An exposed tryptophan, its broad ring offering a surface to pack against, marked one end of a helical site on a UrcA family protein from Acetobacteraceae. The binder was an antibody Fv. All structures and outcomes here came from computer prediction, and real binding may differ.

Target: MRLPAILLPALLAVAPAAHAQVDASADATVTGGSVPCSELNNRAMEATLVIRQHASVLSPGIDQDSRVQGIVTLGWLDQWAGRLRGMLDVAESIACFDDGDIETYRRALAMATRVANTAREELLRPSRAAAQQQPPRRRY

Starting Fv: VH: QVQLQQSGAELSKPGASVKMSCKASGYNFQDYRMHWIKQRPGQGLEWIGYIFVPAGKTEYNQNFKDKATLTADKSSSTAYMELSSLTSEDSAVYYCARLLVLTQYWGQGTTLTVSS VL: DIQLTQSPSSLAVSAGDNVTMSCKSSQSLFENFFGGNYLAWYQQKPGQSPKLLIYWASKRASGVPDRFTGSGSGTDFTLTISRVQVEDLAIYYCHQGEIPITFGGGTKLEIK

The predicted pose of the binder on its target:
Amino acid sequence: MRLPAILLPALLAVAPAAHAQVDASADATVTGGSVPCSELNNRAMEATLVIRQHASVLSPGIDQDSRVQGIVTLGWLDQWAGRLRGMLDVAESIACFDDGDIETYRRALAMATRVANTAREELLRPSRAAAQQQPPRRRY
Amino acid sequence: QVQLQQSGAELSKPGASVKMSCKASGYNFQDYRMHWIKQRPGQGLEWIGYIFVPAGKTEYNQNFKDKATLTADKSSSTAYMELSSLTSEDSAVYYCARLLVLTQYWGQGTTLTVSS
Amino acid sequence: DIQLTQSPSSLAVSAGDNVTMSCKSSQSLFENFFGGNYLAWYQQKPGQSPKLLIYWASKRASGVPDRFTGSGSGTDFTLTISRVQVEDLAIYYCHQGEIPITFGGGTKLEIK
């Protein structure tokens, strides 16, 4: 398997590794064009945790006093969701993850999409005379 | 290389305040919570709280919410903890840490001594 | 808050022995989203910061020798060190990841 460096973004800093080996304890740095399945899974789990942290900021609703911060957080959530999706595409092509792990990561992506879409709708809503203020909505 | 470099030892008097720092490098500071942990000699580890930089979101252990204030400076990738109204009970080593389940990085610790 | 109780508080053994220490949680640590137990084990050698040994109750962190084995589920967890070496002198803490984060009281391991 050839693991393109562009599909494992710099955030992974993937360790040098033997091709698709489960027990490789390599660093996070890619070498030789392959990544051990265990290291890819560790990076996907880390991405999932980062996604959940950013999502936890957005899911109570956008703080109207700091809408710029909501936009920034949404950007990070989208970026990390993209990274996780890329890791899943690679993992599927090289048969790295078991079905339980794949399901977990797909749930994380579904949650990220749901949270991001809700935040986008809230951020794009016109501020109609502030008099139509609505309290933040709890979503998760 | 992820590194958390903490500020140097502090000697303070009762009733004062102290602010210590934790400079992060080797990763995007804004993607991860920064936790703070207290360890007194002969005692275990106590979680103080965390800051999550994108929103300045903080959560505190109830025992520390009137004692500690967590802040951060995005441009310098530095987290801060201020301890107020110091007593001898605040004498301890304080760690900053990036605590994810599978990857964890700890600062070297800042020793605070509170003496009259 | 989730309380973690470690036992024993200390052990003294000879190099080459196998040791087992316990961590019991006041609530189940099974986390439904990931399907795993949110329990980690740390090693803290004298004068050093804690070092992650085990995460998800049973998975070894990078660089940790395979003589360190974590096991258990729900509320009962165990760290086993086979063929203990002199450099394993440390205090071992369990740790759970739900906010507010809590730690066990530690198990001190001494090598005779």
């Amino acid at each position: 398997m050839r693991l393109p460096a562009i599909l494992l973004p710099a955030l992974l800093a993937v360790a040098p590794a033997a091709h698709a080996q489960v027990d490789a304890s390599a660093d996070a740095t890619v070498t030789g064009g392959s990544v051990p399945c265990s290291e890819l899974n560790n990076r996907a789990m880390e991405a999932t945790l980062v996604i959940r942290q950013h999502a936890s900021v957005l899911s109570p609703g956008i703080d109207q006093d700091s809408r710029v911060q909501g936009i920034v957080t949404l950007g990070w959530l989208d970026q990390w969701a993209g990274r996780l999706r890329g890791m899943l595409d690679v993992a599927e092509s090289i048969a790295c993850f078991d079905d339980g792990d794949i399901e977990t990561y797909r749930r994380a992506l579904a949650m990220a999409t749901r949270v991001a879409n809700t935040a986008r709708e809230e951020l794009l809503r016109p501020s109609r005379a502030a008099a139509q203020q609505q309290p933040p909505r709890r979503r998760y | 290389q992820v590194q958390l470099q903490q500020s140097g030892a502090e000697l303070s008097k009762p009733g004062a305040s102290v602010k210590m720092s934790c400079k992060a490098s080797g990763y995007n500071f804004q993607d991860y919570r920064m936790h703070w942990i207290k360890q007194r000699p002969g005692q275990g580890l106590e979680w103080i709280g965390y800051i999550f930089v994108p929103a300045g979101k903080t959560e505190y252990n109830q025992n520390f919410k009137d004692k500690a204030t967590l802040t951060a400076d995005k441009s310098s990738s530095t987290a801060y903890m201020e301890l107020s109204s110091l007593t001898s009970e605040d004498s301890a080593v304080y760690y900053c840490a990036r605590l994810l389940v599978l990857t964890q990085y700890w600062g070297q610790g800042t020793t605070l001594t509170v003496s009259s | 808050d989730i309380q973690l109780t470690q036992s024993p508080s200390s052990l003294a053994v000879s190099a080459g022995d196998n040791v087992t220490m316990s961590c019991k949680s006041s609530q189940s640590l099974f986390e439904n989203f990931f399907g795993g137990n949110y329990l980690a084990w740390y090693q803290q050698k004298p004068g050093q910061s804690p070092k992650l040994l085990i995460y998800w109750a049973s998975k070894r962190a990078s660089g940790v020798p395979d003589r360190f084995t974590g096991s258990g589920s729900g509320t009962d967890f165990t760290l086993t060190i086979s063929r203990v070496q002199v450099e394993d002198l440390a205090i071992y803490y369990c740790h759970q990841g739900e906010i507010p984060i809590t730690f066990g009281g530690g198990t001190k391991l001494e090598i005779k």

Binder residues carry H: or L: for the heavy or light chain, and target residues have no prefix. Numbering is sequential along each chain and follows no antibody scheme. At the start, CDR-H1 lay against that tryptophan, W76, and nearby W80, while CDR-H2 covered Q53, H54 and V57. CDR-H3 met M45, E46 and L49, and CDR-L1 reached R52 and R107.

Benchmarked against the starting design, the H:R33Q mutant ranked higher for predicted binding. This CDR-H1 residue packed against Q53 before and after, while H:Q30 took over from H:N28 on W76. The contacts offered no clear explanation, though shedding a positive charge near a helix bearing R52 may have helped. The mutant became the current lead.

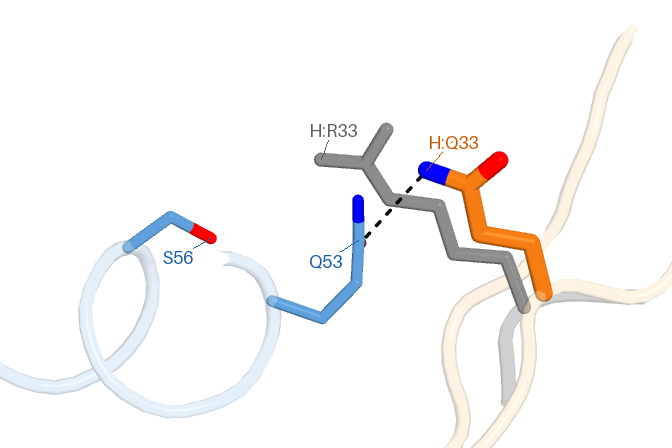
H:R33Q beside Q53 and S56, with the old side chain gray, the new one orange and target residues blue. Throughout, dashed lines are the polar contacts of just the one model drawn; the text counts only contacts that most of the models share.

Swapping in H:G56L left a far weaker binder in the prediction. The CDR-H2 glycine had made no consistent contact, and with leucine the complex could not be placed reliably. The loop may have needed glycine's flexibility or small size. The swap was dropped.

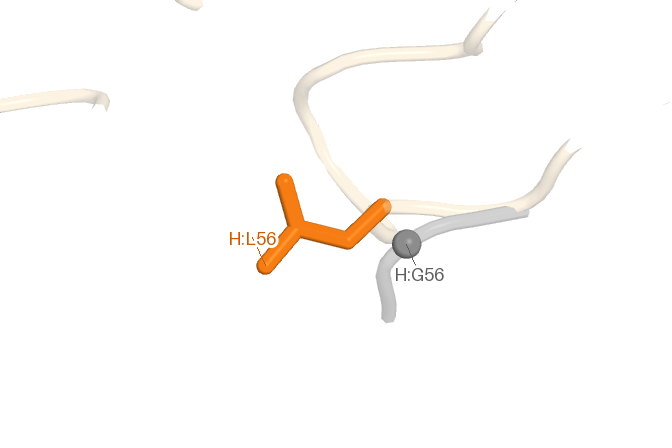
H:G56L laid onto the earlier pose, with no target residue close enough to draw.

What H:N28R produced was weaker predicted binding. The CDR-H1 asparagine had no stable contact in the current lead. Arginine reached W76 in a shifted pose but also came close to R83, and repulsion between the two positive charges plausibly outweighed the new packing.

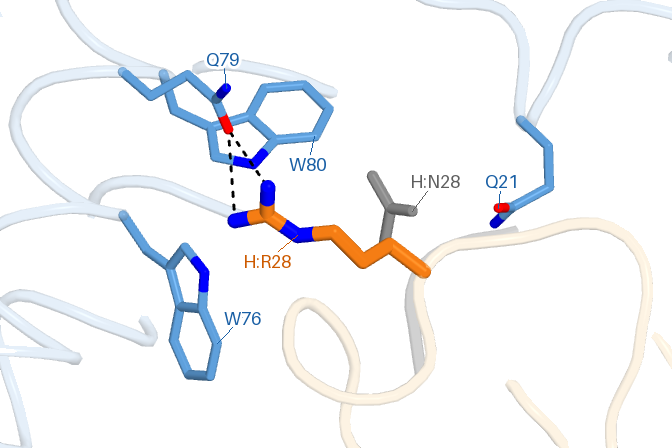
H:N28R near Q21, W76, Q79 and W80, with the old binder laid onto the new pose.

In the L:F34Y mutant, the modelled interaction was about as strong as before. Both CDR-L1 rings lay against M45, L49 and T104. As the pose moved, tyrosine exchanged T48 for R52, and L:F33 settled against R107. The added hydroxyl brought no evident benefit, so phenylalanine stayed.

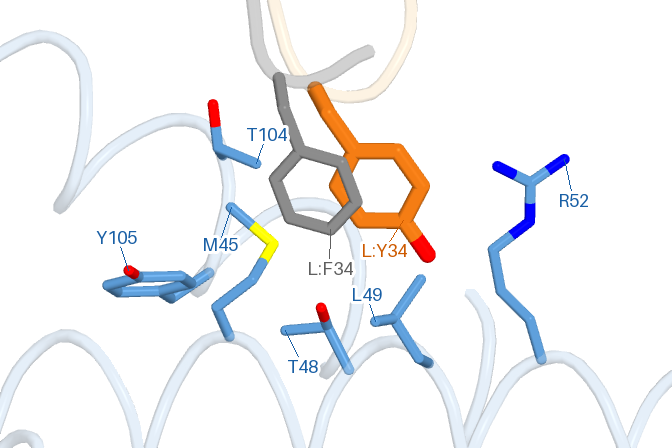
L:F34Y among M45, T48, L49, R52, T104 and Y105.

Set against the current lead, H:D31V ranked about equally for predicted binding. The CDR-H1 aspartate had packed against V50 and W80 and hydrogen-bonded to H54 and W80. Valine gave up those bonds but added W76, which H:N28 also regained as the pose shifted. Nonpolar packing seemed to offset the lost polar contacts, and the lead was unchanged.

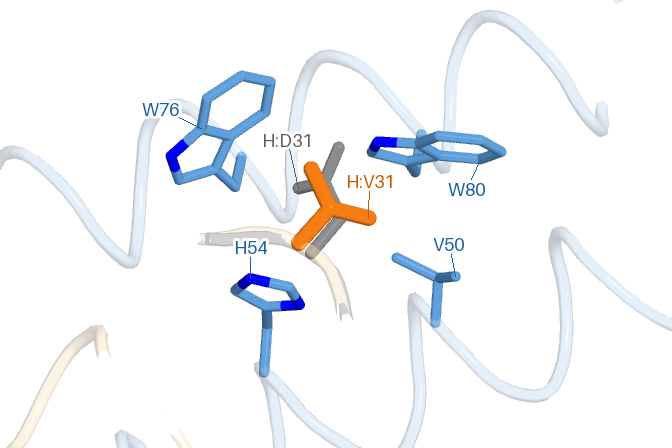
H:D31V with V50, H54, W76 and W80, the old binder laid onto the new pose.

With H:D31V, H:V101T and H:L102I swapped in together, the Fv ended up a stronger predicted binder. H:V31 again covered V50 and both tryptophans, now with a backbone hydrogen bond to H54. In CDR-H3, H:T101 moved from L49 to E46, while H:I102 kept N42 and M45 and added E46 and L49. The backbones of H:I102 and H:T103 both hydrogen-bonded to E46. In the shifted pose, L:E31 paired with R52, though H:L100 lost its packing on L49 and L:F33 left R52.

Since H:D31V alone had been neutral, the gain probably involved the CDR-H3 swaps, whose effects could not be separated. All three entered the current lead.

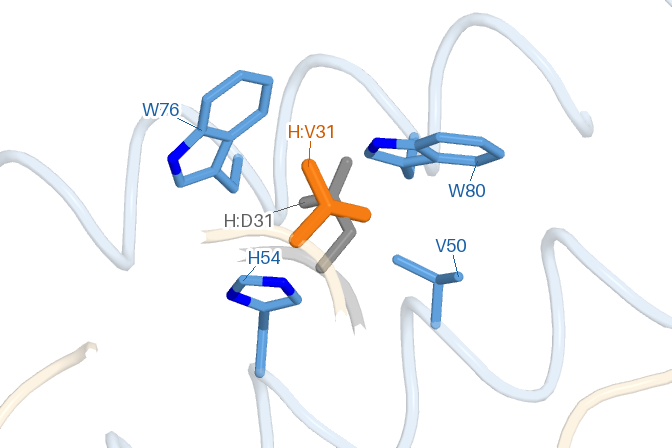
H:D31V beside V50, H54, W76 and W80.

H:Y32K produced far weaker predicted binding and was discarded. The CDR-H1 tyrosine had hydrogen-bonded to E46 and packed against V50, whereas lysine yielded no dependable pose. A positive charge might seem to suit E46, but a flexible chain apparently could not replace a ring that both covered nonpolar surface and held a hydroxyl in place.

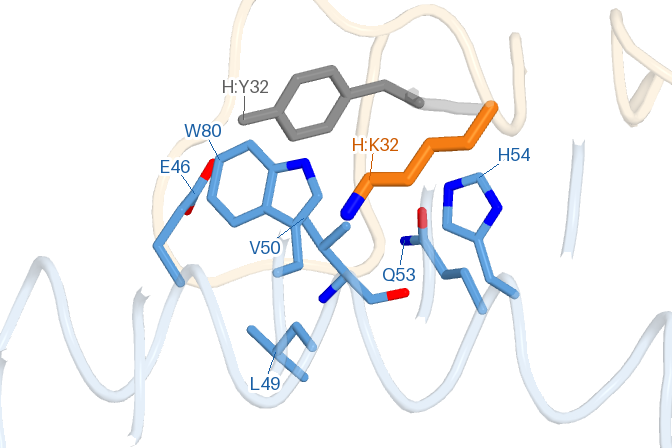
H:Y32K laid onto the earlier pose, near E46, L49, V50, Q53, H54 and W80.

In the H:L100I mutant, the computed interaction was weakened. Either side chain only grazed L49 and Q53, but the backbone bond from H:T103 to E46 disappeared. Branching closer to the backbone may have disturbed the shape of CDR-H3, and leucine was retained.

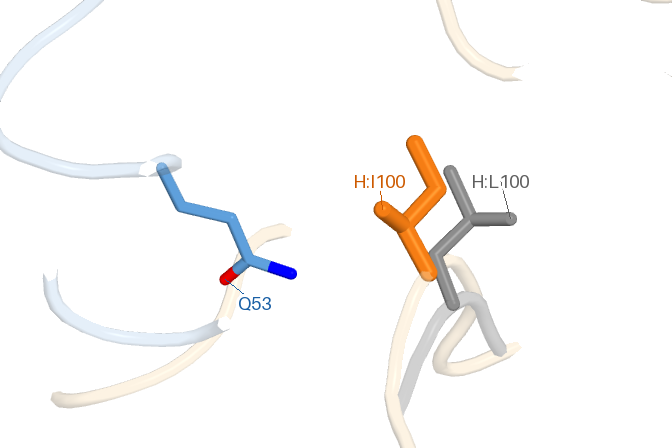
H:L100I next to Q53.

Compared with the current lead, the mutant combining H:Q33F, H:I102N and L:E31D ranked lower for predicted binding. H:F33 added V57 to its Q53 contact, and L:D31 preserved the salt bridge with R52. H:N102 still touched M45 and L49 and hydrogen-bonded to the backbone of N42, but lost E46. As the pose shifted, H:T101 and H:T103 also let go of E46, while H:L100 and H:T101 gained L49. The looser hold on E46 was a plausible cause, though no single swap could be blamed.

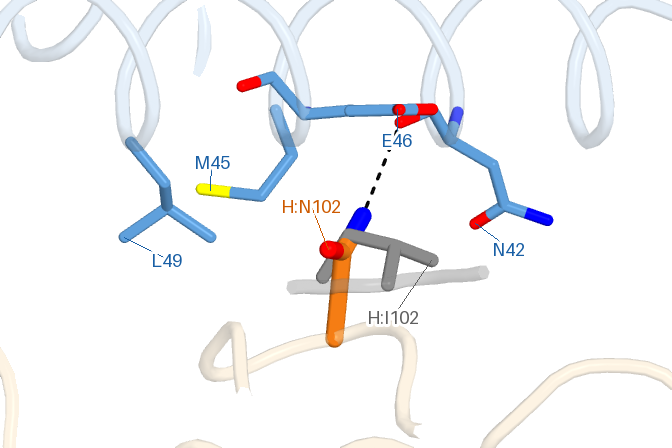
H:I102N with N42, M45, E46 and L49.

Swapping in H:L100W, L:F33L and L:E98W gave a much weaker binder in the model. In CDR-L1, L:F33 had packed against R107, A108 and M111, with a backbone bond to R107, whereas leucine merely brushed R107. Neither tryptophan found real purchase: H:W100 only skimmed L49, and L:W98 in CDR-L3 lost the glutamate's faint touch on R52. The pose moved, and backbone bonds to H54 and E46 vanished. Losing the aromatic ring and adding bulk could both have contributed.

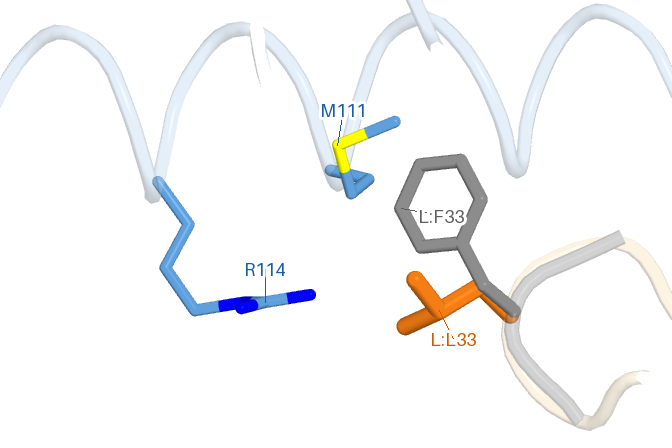
L:F33L near M111 and R114, with the old binder laid onto the new pose.

H:P54A produced tighter predicted binding. The CDR-H2 proline had made only glancing contact with H54, Q69 and T73, while alanine formed a backbone hydrogen bond to T73. Replacing proline frees a backbone NH and relaxes the loop, either of which may have allowed this. L:Y38 also gained a hydrogen bond to R52, although H:V31 lost V50 and its H54 bond, and L:Y55 lost its bond to N42. This mutant became the current lead.

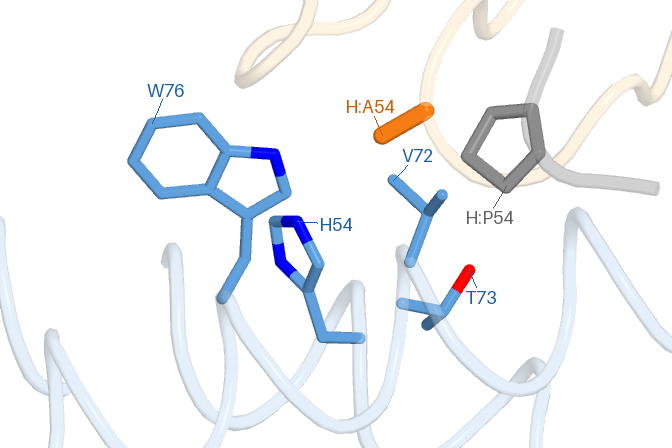
H:P54A beside H54, V72, T73 and W76.

When L:F34Y was tested on this lead, the predicted interaction was essentially preserved. Tyrosine kept L49, R52 and T104 and traded T48 for M45, while the shifted pose cost L:Y38 its bond to R52. The two rings again looked interchangeable, and the swap was not adopted.

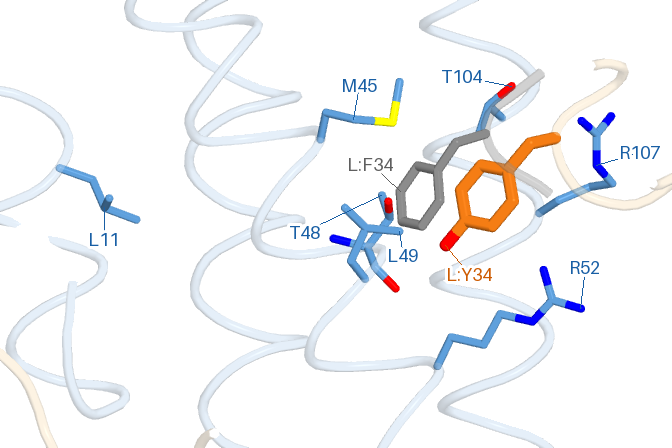
L:F34Y among L11, M45, T48, L49, R52, T104 and R107.

Benchmarked against the current lead, the H:Q30P, H:G56E and L:E31D mutant ranked lower for predicted binding. H:Q30 had both packed against W76 and hydrogen-bonded to it. Proline did neither, and H:N28 left W76 too as the pose changed. H:E56 packed against Q69, which glycine had scarcely reached, and L:D31 still paired with R52. Reduced cover of W76 or the loss of glycine could have explained the decline, but neither was isolated.

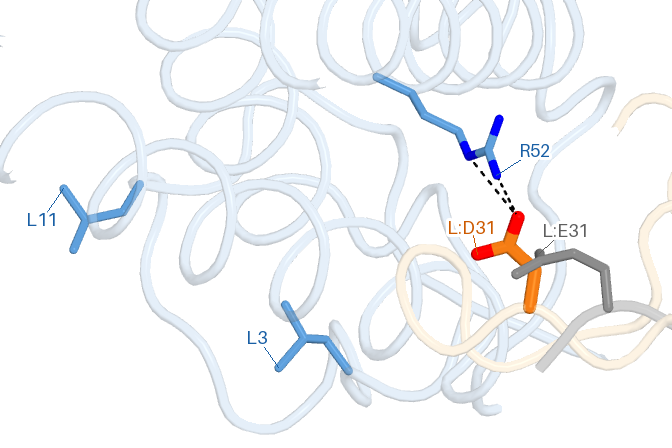
L:E31D with L3, L11 and R52.

Swapping in H:A54I, L:Y55F and L:I99Y left predicted binding much like that of the current lead. H:I54 exchanged the T73 bond for packing on W76, framework residue L:F55 gained a contact with M45, and L:99 in CDR-L3 remained out of steady contact. In the shifted pose, H:L99 made a backbone bond to Q53 and L:F33 reached I51 and A55. However, H:N28 and H:Q30 lost packing on W76, and H:Y32 lost its E46 bond. Gains and losses apparently cancelled, and the lead stood.

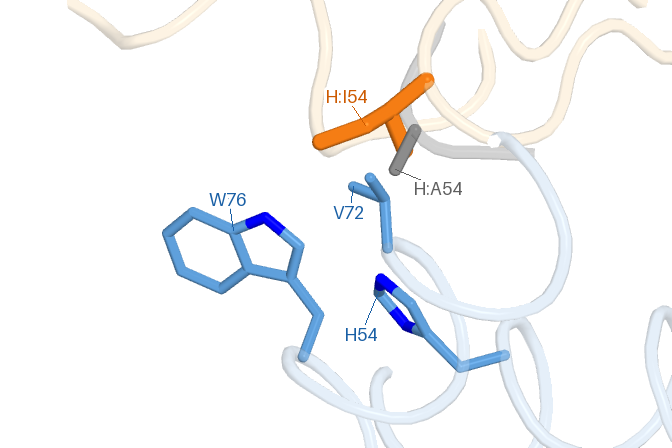
H:A54I near H54, V72 and W76.

The best design overall carried H:D31V, H:R33Q, H:P54A, H:V101T and H:L102I, with the light chain unchanged. Its interface was confidently modelled, and its predicted binding was far better than at the start.

Final Fv: VH: QVQLQQSGAELSKPGASVKMSCKASGYNFQVYQMHWIKQRPGQGLEWIGYIFVAAGKTEYNQNFKDKATLTADKSSSTAYMELSSLTSEDSAVYYCARLLTITQYWGQGTTLTVSS VL: DIQLTQSPSSLAVSAGDNVTMSCKSSQSLFENFFGGNYLAWYQQKPGQSPKLLIYWASKRASGVPDRFTGSGSGTDFTLTISRVQVEDLAIYYCHQGEIPITFGGGTKLEIK

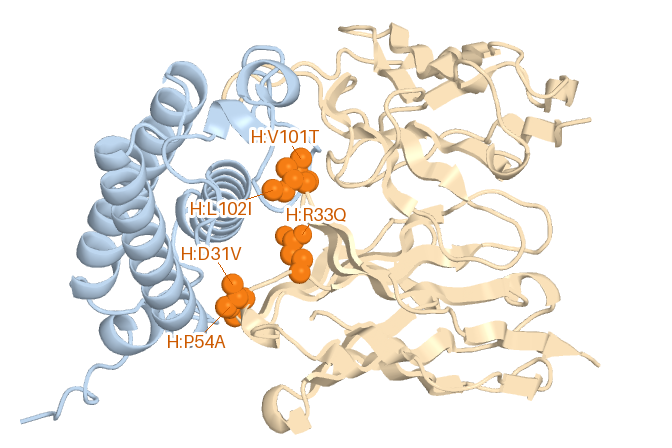
The final complex, with the target pale blue, the binder pale orange and side chains that differ from the start as orange spheres.

The predictions favored a binder that covered the nonpolar faces of these helices while pairing with their charges. E46 was met by tyrosine at H:32 and arginine at H:98, and R52 by an acid at L:31. W76 and W80 suited uncharged packing from H:N28, H:Q30 and H:V31, though aspartate at H:31 did as well in a direct comparison. Leucine at H:100, threonine at H:101 and isoleucine at H:102 served the stretch from N42 to L49. Aromatic rings lay over the remaining patches: H:F52 on Q53, H54 and V57, L:F33 on R107, A108 and M111, and either phenylalanine or tyrosine at L:34 on L49 and T104. Glutamine was preferred to arginine at H:33, and alanine to proline at H:54.

The models argued against a positive charge near R83, lysine at H:32, isoleucine at H:100 and replacing the glycine at H:56. Proline at H:30, asparagine at H:102, leucine at L:33 and tryptophan at H:100 or L:98 also warranted caution, although these were seen only in combinations.